Biochemist: A proline in a target loop stands out at this site, lying against the binder's first helix. The target is 4a-hydroxytetrahydrobiopterin dehydratase from Bathycoccaceae: MDEKSSCEGACSRDTPRLSESSIEEGLRQRPLWRRTADGRAISRAFTSKNWSAAMEFLNAVSVVAEREGHHPDVAIKNYRDVEVVIATHAIGGLSRFDFILAAKIDAECAATYSPKWARENGLA

The 64-residue minibinder starts as: SMSPIIAAMLENAAEQESAEDIRLAIRSLENLLRKLPLSPSIARAIRKEIRKLERKLRRLERRQ

Modelled complex:
Amino acid sequence: MDEKSSCEGACSRDTPRLSESSIEEGLRQRPLWRRTADGRAISRAFTSKNWSAAMEFLNAVSVVAEREGHHPDVAIKNYRDVEVVIATHAIGGLSRFDFILAAKIDAECAATYSPKWARENGLA
Amino acid sequence: SMSPIIAAMLENAAEQESAEDIRLAIRSLENLLRKLPLSPSIARAIRKEIRKLERKLRRLERRQ
């Protein structure tokens, strides 16, 4: 049977937790993402060029999240500091769906970065 | 010089085997070209990897 690439509806309490080694590999493959301090989520954060760029990025994230049936926590702080946090809340931790969503966000949601932030953070 | 993040993205893109993962990798690399002020040499490296991935994708889709 083919392995699902999205949460059909919502991830459930029966969703398997990833092993520590699988989490480490998922993060290795996705260097824009980091594990949160409590270890239960992954996050990506950056400073966008301006408010409009932050909103454009998050609107693109919204389209992907709705299609995939998996919704991150999102924030804009200081008018252009963007954060996206992905977890499988039903299990209080990380599942393969969190990493699938991260990969699709990276591919389908292009960020317009602050040039200063990009330089300081190893992207330019 | 190439940043460690961009280098890791190129290495990971090269590792992808499925058509879906290759498509995601190509799109992620294209975003770098569109959105970052990359040196000509780094941009060339990214374009070279995209071309390799596009060839790999065509081979996979022809065999499907």
């Amino acid at each position: 049977m083919d392995e699902k690439s999205s949460c059909e509806g919502a991830c459930s309490r029966d969703t398997p937790r990833l092993s520590e080694s699988s989490i480490e590999e998922g993060l290795r493959q996705r260097p824009l993402w980091r594990r949160t301090a409590d270890g239960r989520a992954i996050s990506r954060a950056f400073t966008s060029k301006n408010w409009s760029a932050a909103m454009e990025f998050l609107n693109a994230v919204s389209v992907v999240a709705e299609r995939e049936g998996h919704h991150p926590d999102v924030a804009i702080k200081n008018y252009r500091d963007v954060e996206v946090v992905i977890a499988t809340h039903a299990i209080g931790g990380l599942s393969r769906f969190d990493f699938i969503l991260a990969a699709k966000i990276d591919a389908e949601c292009a960020a317009t970065y602050s040039p200063k932030w990009a330089r300081e953070n190893g992207l330019a | 010089s190439m940043s460690p993040i961009i280098a890791a993205m190129l290495e990971n893109a090269a590792e992808q085997e499925s058509a879906e993962d290759i498509r995601l990798a190509i799109r992620s690399l294209e975003n770098l070209l569109r959105k970052l002020p990359l040196s000509p040499s780094i941009a060339r490296a990214i374009r070279k990897e995209i071309r390799k991935l596009e060839r790999k994708l065509r081979r996979l889709e022809r065999r499907q």

Structural biologist: All the structures and binding effects we discuss are computed, and none is measured. Each round mutates the binder and is compared with the reference, the best design so far.

Biochemist: The binder's Leu36 rests against the target's Tyr113 and Leu123. Tell me whether Leu36→Met affects binding.

Structural biologist: It seems to: predicted binding weakens sharply. Methionine keeps both partners and adds Ala124, but the binder's Ile5 loses the target's Pro31, and its Pro37 loses Ala124. The longer chain may shift the fit.

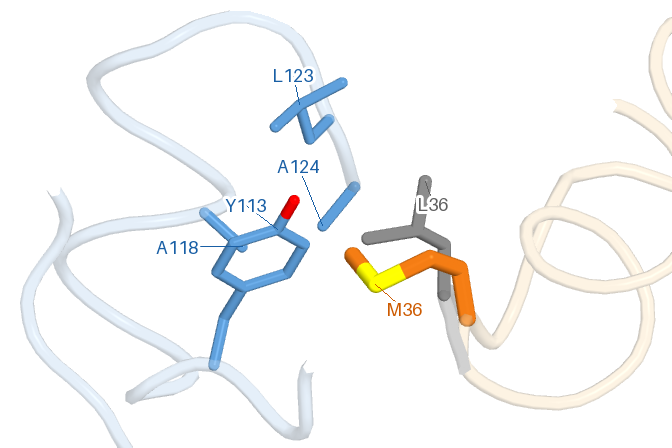
Leu36→Met near the target's Tyr113 and Leu123, with the old side chain gray, the new one orange and target residues blue. These views use one predicted model apiece and draw its polar contacts as dashes; a bond that most other predictions lack is treated as absent in the text.

Biochemist: Ala8 touches the target's Pro31, and Asn12 hydrogen-bonds to its Arg28 and Gln29. Is Ala8→Asn with Asn12→Asp a downgrade?

Structural biologist: Yes, a large predicted downgrade, with no reliable placement on the target. Extra polarity beside the proline ring may be costly, though either mutation could be responsible.

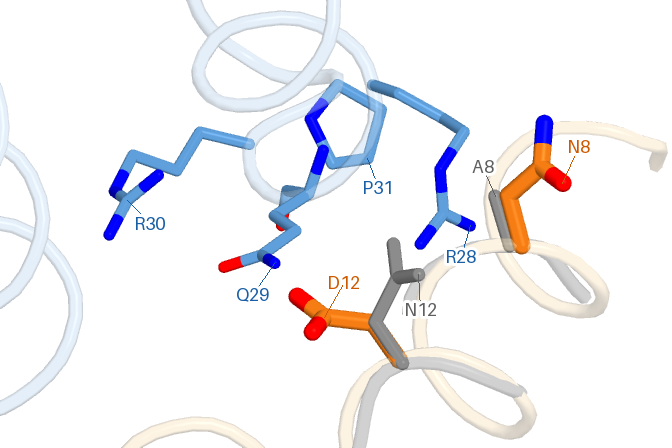
Ala8→Asn and Asn12→Asp, overlaid on the reference pose, near the target's Arg28, Gln29 and Pro31.

Biochemist: Ile6 grazes the target's Leu123, and Gln16 its Gln29. Would Ile6→Met with Gln16→Asn make the binder better?

Structural biologist: Probably not; the prediction is far worse, and the binding position becomes uncertain. Such faint contacts don't explain that.

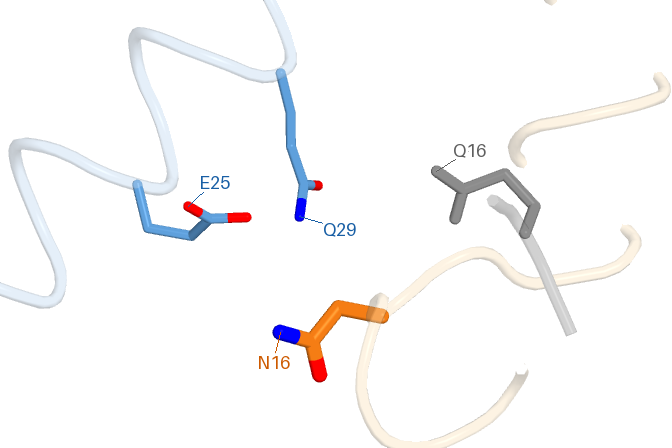
Gln16→Asn, overlaid on the reference pose, near the target's Glu25 and Gln29.

Biochemist: On the second helix, Arg27 lies against the target's Ala107 and Glu108, while Lys35 touches Ala110 and Ala111 and hydrogen-bonds to Thr112. What are Arg27→Ser and Lys35→Asp likely to do?

Structural biologist: Likely nothing much to predicted binding, so the reference stays. Serine keeps only Ala107. Aspartate keeps both alanines, reaches Tyr113 and hydrogen-bonds to Ala111's backbone instead. Neither positive charge seems essential, though gains and losses could cancel.

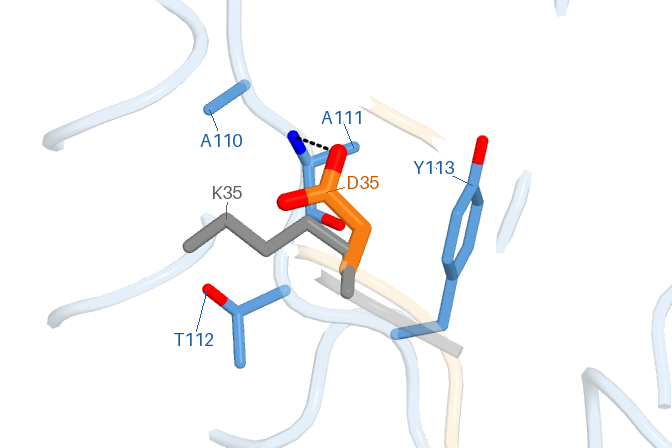
Lys35→Asp near the target's Ala110, Ala111, Thr112 and Tyr113.

Biochemist: With Arg27 against the target's Ala107 and Glu108, and Leu36 against Tyr113 and Leu123, is Arg27→Asn plus Leu36→Trp a weaker or stronger partner?

Structural biologist: Much weaker, it appears, with no convincing modelled complex. I suspect tryptophan's bulk, since even methionine fares badly there, but asparagine may contribute.

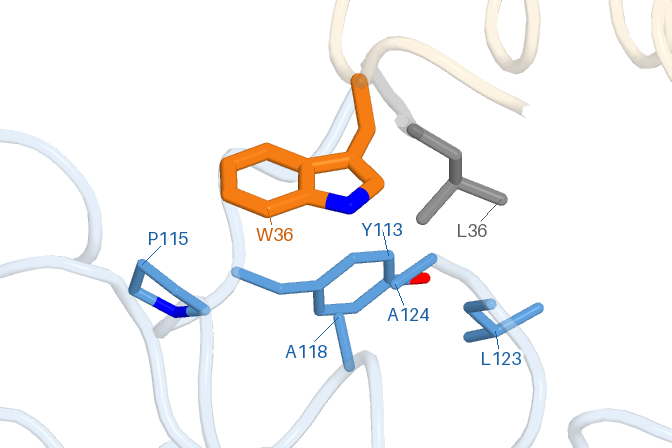
Leu36→Trp near the target's Tyr113, Leu123 and Ala124.

Biochemist: Ile5 touches the target's Pro31 and Leu123. How does Ile5→Phe look?

Structural biologist: Poor; predicted binding deteriorates greatly, and no clear arrangement emerges. Phenylalanine is hydrophobic too, so its rigid ring probably has the wrong size or shape.

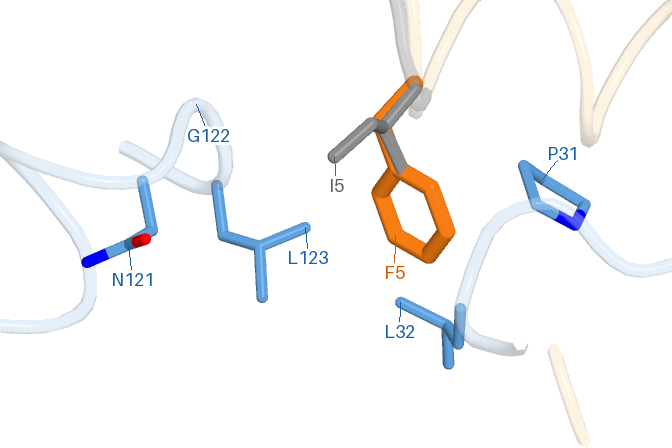
Ile5→Phe, overlaid on the reference pose, near the target's Pro31, Leu32 and Leu123.

Biochemist: Ser3 hydrogen-bonds to the backbone of the target's Gly122, and Leu24 leans on Lys104 and Ala107. Do Ser3→Ala and Leu24→Gln affect binding?

Structural biologist: They seem to: expected binding drops steeply, without a dependable docking position. Alanine lacks the hydroxyl, and glutamine makes a greasy contact polar. Either could matter.

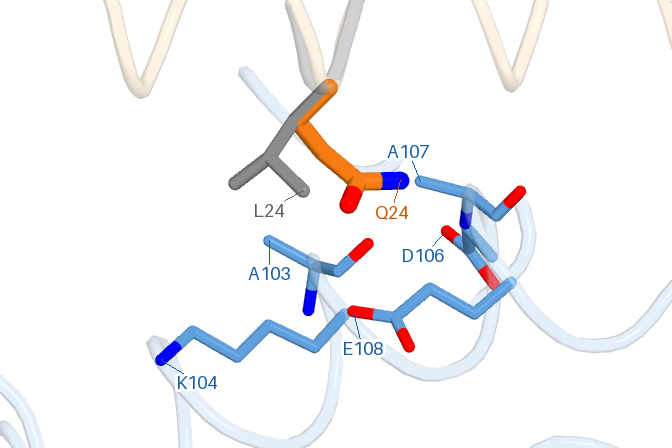
Leu24→Gln, overlaid on the reference pose, near the target's Lys104 and Ala107.

Biochemist: Ile5 meets the target's Pro31 and Leu123, and Arg27 its Ala107 and Glu108. Should Ile5→Leu with Arg27→Lys count as a downgrade?

Structural biologist: No, a predicted upgrade, and both enter the reference. Leucine keeps both partners and adds Leu32, while the binder's Ile6 settles against Leu123 and its Met9 leaves Pro31. Lysine retains only Ala107. Branching farther from the backbone may help leucine fill this patch, but the two effects can't be separated.

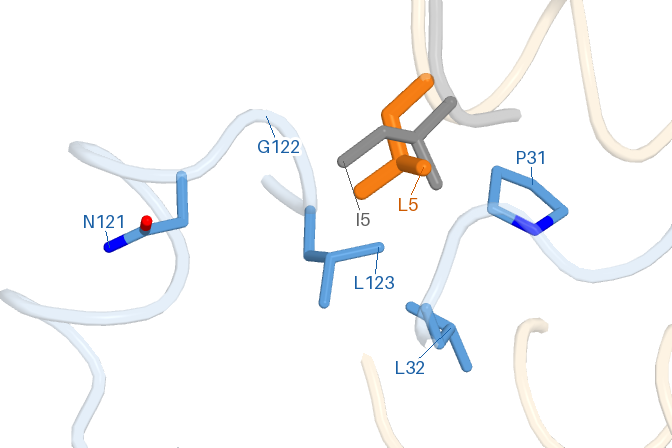
Ile5→Leu near the target's Pro31, Leu32 and Leu123.

Biochemist: Lys35 now touches the target's Ala110 and Thr112, hydrogen-bonding to the latter. Would Lys35→Leu improve things?

Structural biologist: Probably not; it looks far worse in the prediction. Leucine keeps only Ala110, which the binder's Asn31 loses. Lysine and aspartate both hydrogen-bond to this loop, so that ability may matter more than charge.

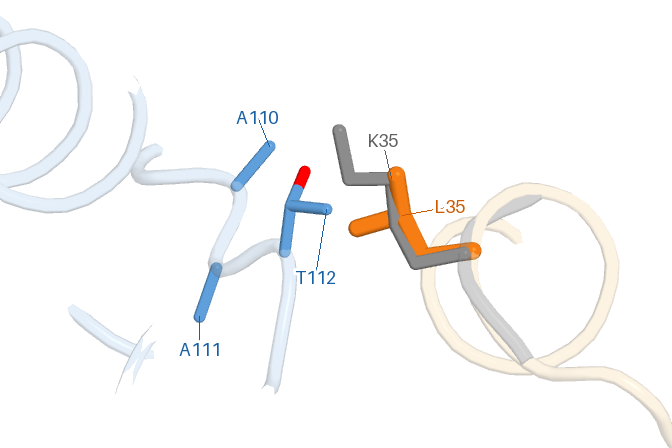
Lys35→Leu near the target's Ala110, Ala111 and Thr112.

Biochemist: Leu5 contacts the target's Pro31, Leu32 and Leu123. Glu15 forms a salt bridge with its Arg28 but sits near the like-charged Glu25. What are Leu5→Tyr and Glu15→Phe likely to do?

Structural biologist: Likely diminish predicted binding severely; the placement is no longer trustworthy. Tyrosine may fit as poorly as phenylalanine at position 5, but the salt bridge also becomes impossible.

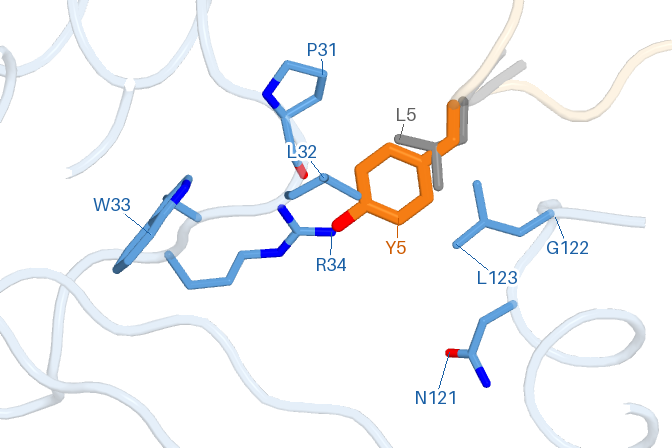
Leu5→Tyr, overlaid on the reference pose, near the target's Pro31, Leu32 and Leu123.

Biochemist: Starting from those same three Leu5 contacts, is Leu5→Asn weaker or stronger?

Structural biologist: Far weaker, it appears, with no settled position in the model. Asparagine is near leucine in size, so its polar amide probably suits this hydrophobic patch badly.

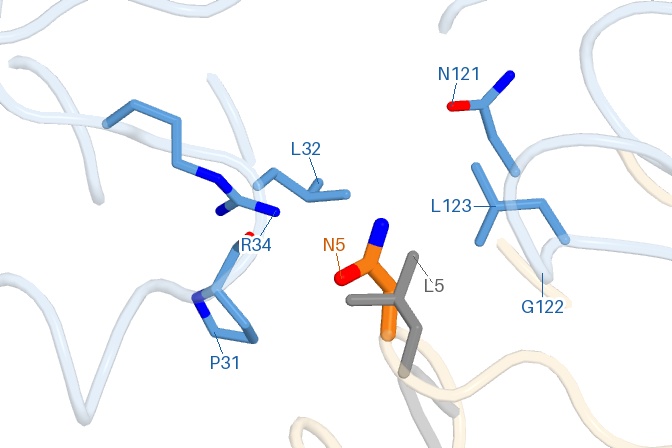
Leu5→Asn, overlaid on the reference pose, near the target's Pro31, Leu32 and Leu123.

Biochemist: The binder's Ser28 hydrogen-bonds to the backbone of the target's Ala107. How does Ser28→Thr look?

Structural biologist: Promising: predicted binding improves, and Thr28 joins the reference. It keeps the hydrogen bond and adds contact with Asp106, probably thanks to its extra methyl group.

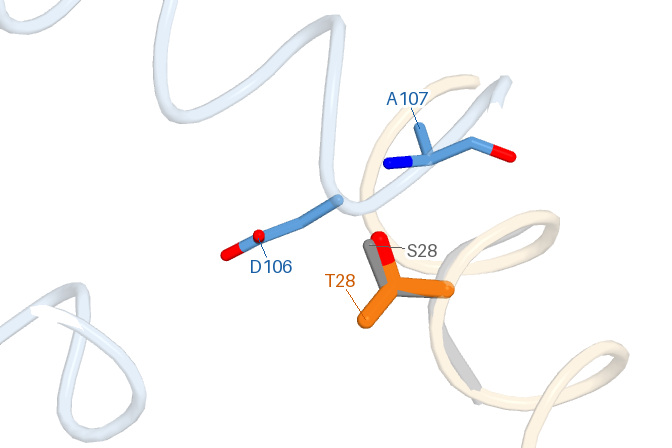
Ser28→Thr near the target's Asp106 and Ala107.

Biochemist: Leu5 touches the target's Pro31, Leu32 and Leu123, while Glu20 hydrogen-bonds to the target's Ser5 and pairs with its Lys104. Tell me whether Leu5→Ile with Glu20→Tyr affects binding.

Structural biologist: It seems to: predicted binding weakens. Isoleucine misses Leu32. Tyrosine gives up Ser5 and trades the salt bridge for a hydrogen bond and packing with Lys104, which the binder's Leu24 no longer touches. Either loss could explain it.

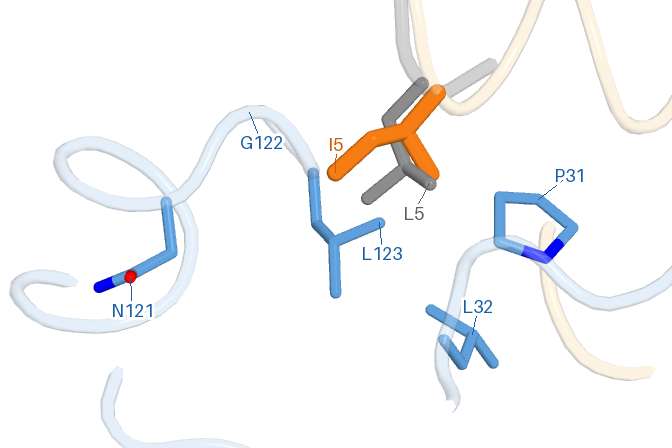
Leu5→Ile near the target's Pro31, Leu32 and Leu123.

Biochemist: Glu20 engages the target's Ser5 and Lys104, and Leu36 its Tyr113 and Leu123. Is Glu20→Lys with Leu36→Glu a downgrade?

Structural biologist: Yes, a large one by prediction. Lysine merely touches Ser5, without the salt bridge, and glutamate loses Leu123. Repulsion from Lys104 and a charge on a hydrophobic surface are both plausible causes.

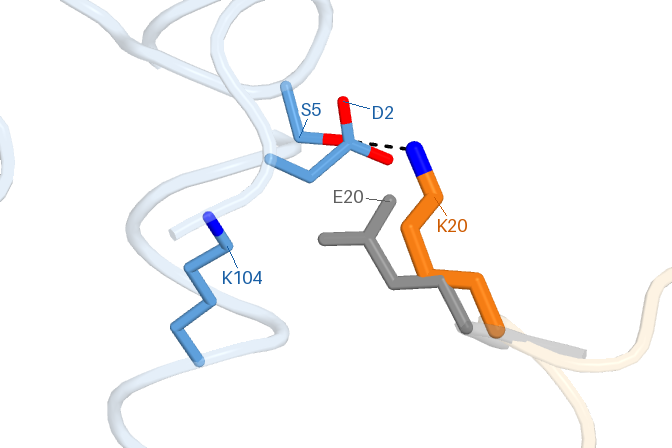
Glu20→Lys near the target's Ser5 and Lys104.

Biochemist: Asn12 now hydrogen-bonds to the target's Arg28, including its backbone, and touches Gln29. Would Asn12→Leu make the binder better?

Structural biologist: Probably not; the modelled result is worse. Leucine touches Arg28, Gln29 and Pro31 without those hydrogen bonds, and the binder's Met9 loses the target's Leu32. The lost bonds may count, or leucine may crowd the helix.

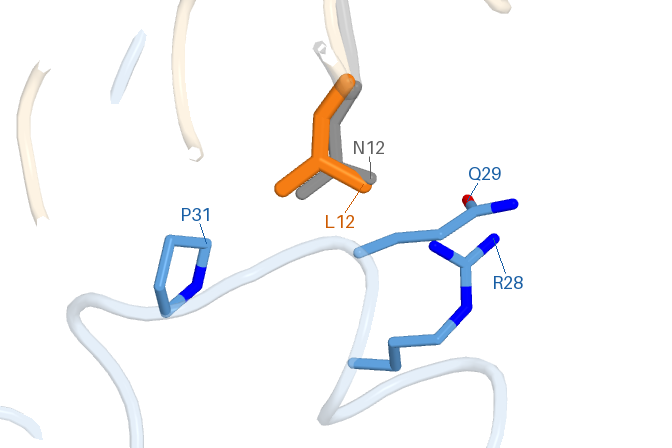
Asn12→Leu near the target's Arg28, Gln29 and Pro31.

Biochemist: Ser3 hydrogen-bonds to the target's Gly122, and Asn12 to its Arg28. What are Ser3→Pro and Asn12→Ala likely to do?

Structural biologist: Likely enhance predicted binding, and both are kept. Proline lies against Gly122, Leu123 and Ala124, and alanine against Gln29 and Pro31. The binder's Pro4 and Leu5 now reach Gly122, Leu5 with a backbone-to-backbone hydrogen bond. Proline may stiffen the helix start while alanine allows a close approach, though neither is tested alone. The old hydrogen bonds seem dispensable in this combination.

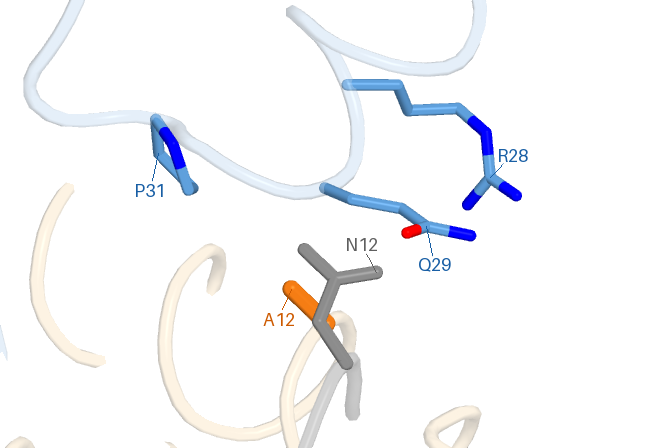
Asn12→Ala near the target's Arg28, Gln29 and Pro31.

Biochemist: Which design is best overall?

Structural biologist: That one, carrying Ser3→Pro, Ile5→Leu, Asn12→Ala, Arg27→Lys and Ser28→Thr. It is predicted to be far better than the start, with a confidently modelled interface: SMPPLIAAMLEAAAEQESAEDIRLAIKTLENLLRKLPLSPSIARAIRKEIRKLERKLRRLERRQ

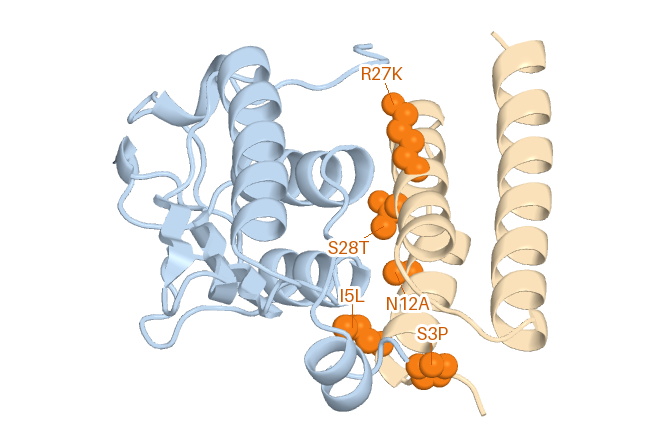
The final complex, with the target pale blue, the binder pale orange and side chains that differ from the start as orange spheres.

Biochemist: So what does this target want from a binder?

Structural biologist: The predictions favor close, nonpolar packing by the first helix against the target's Pro31, Leu32 and Leu123. That means leucine at binder position 5, supported by Ile6, Ala8 and Met9, with Pro3 and Ala12 as a pair.

Along the second helix, they favor hydrogen bonding: Thr28 and Asn31 to the target's backbone around Ala107, and a polar residue at 35 to the following loop. The best design also keeps hydrophobic Leu24 and Leu36, plus salt bridges from Glu15 to the target's Arg28 and from Glu20 to its Lys104, though those bridges are never tested alone. Position 27 appears more forgiving.

The predictions argue against aromatic rings or asparagine at 5, leucine at 12 or 35, and replacing Leu36.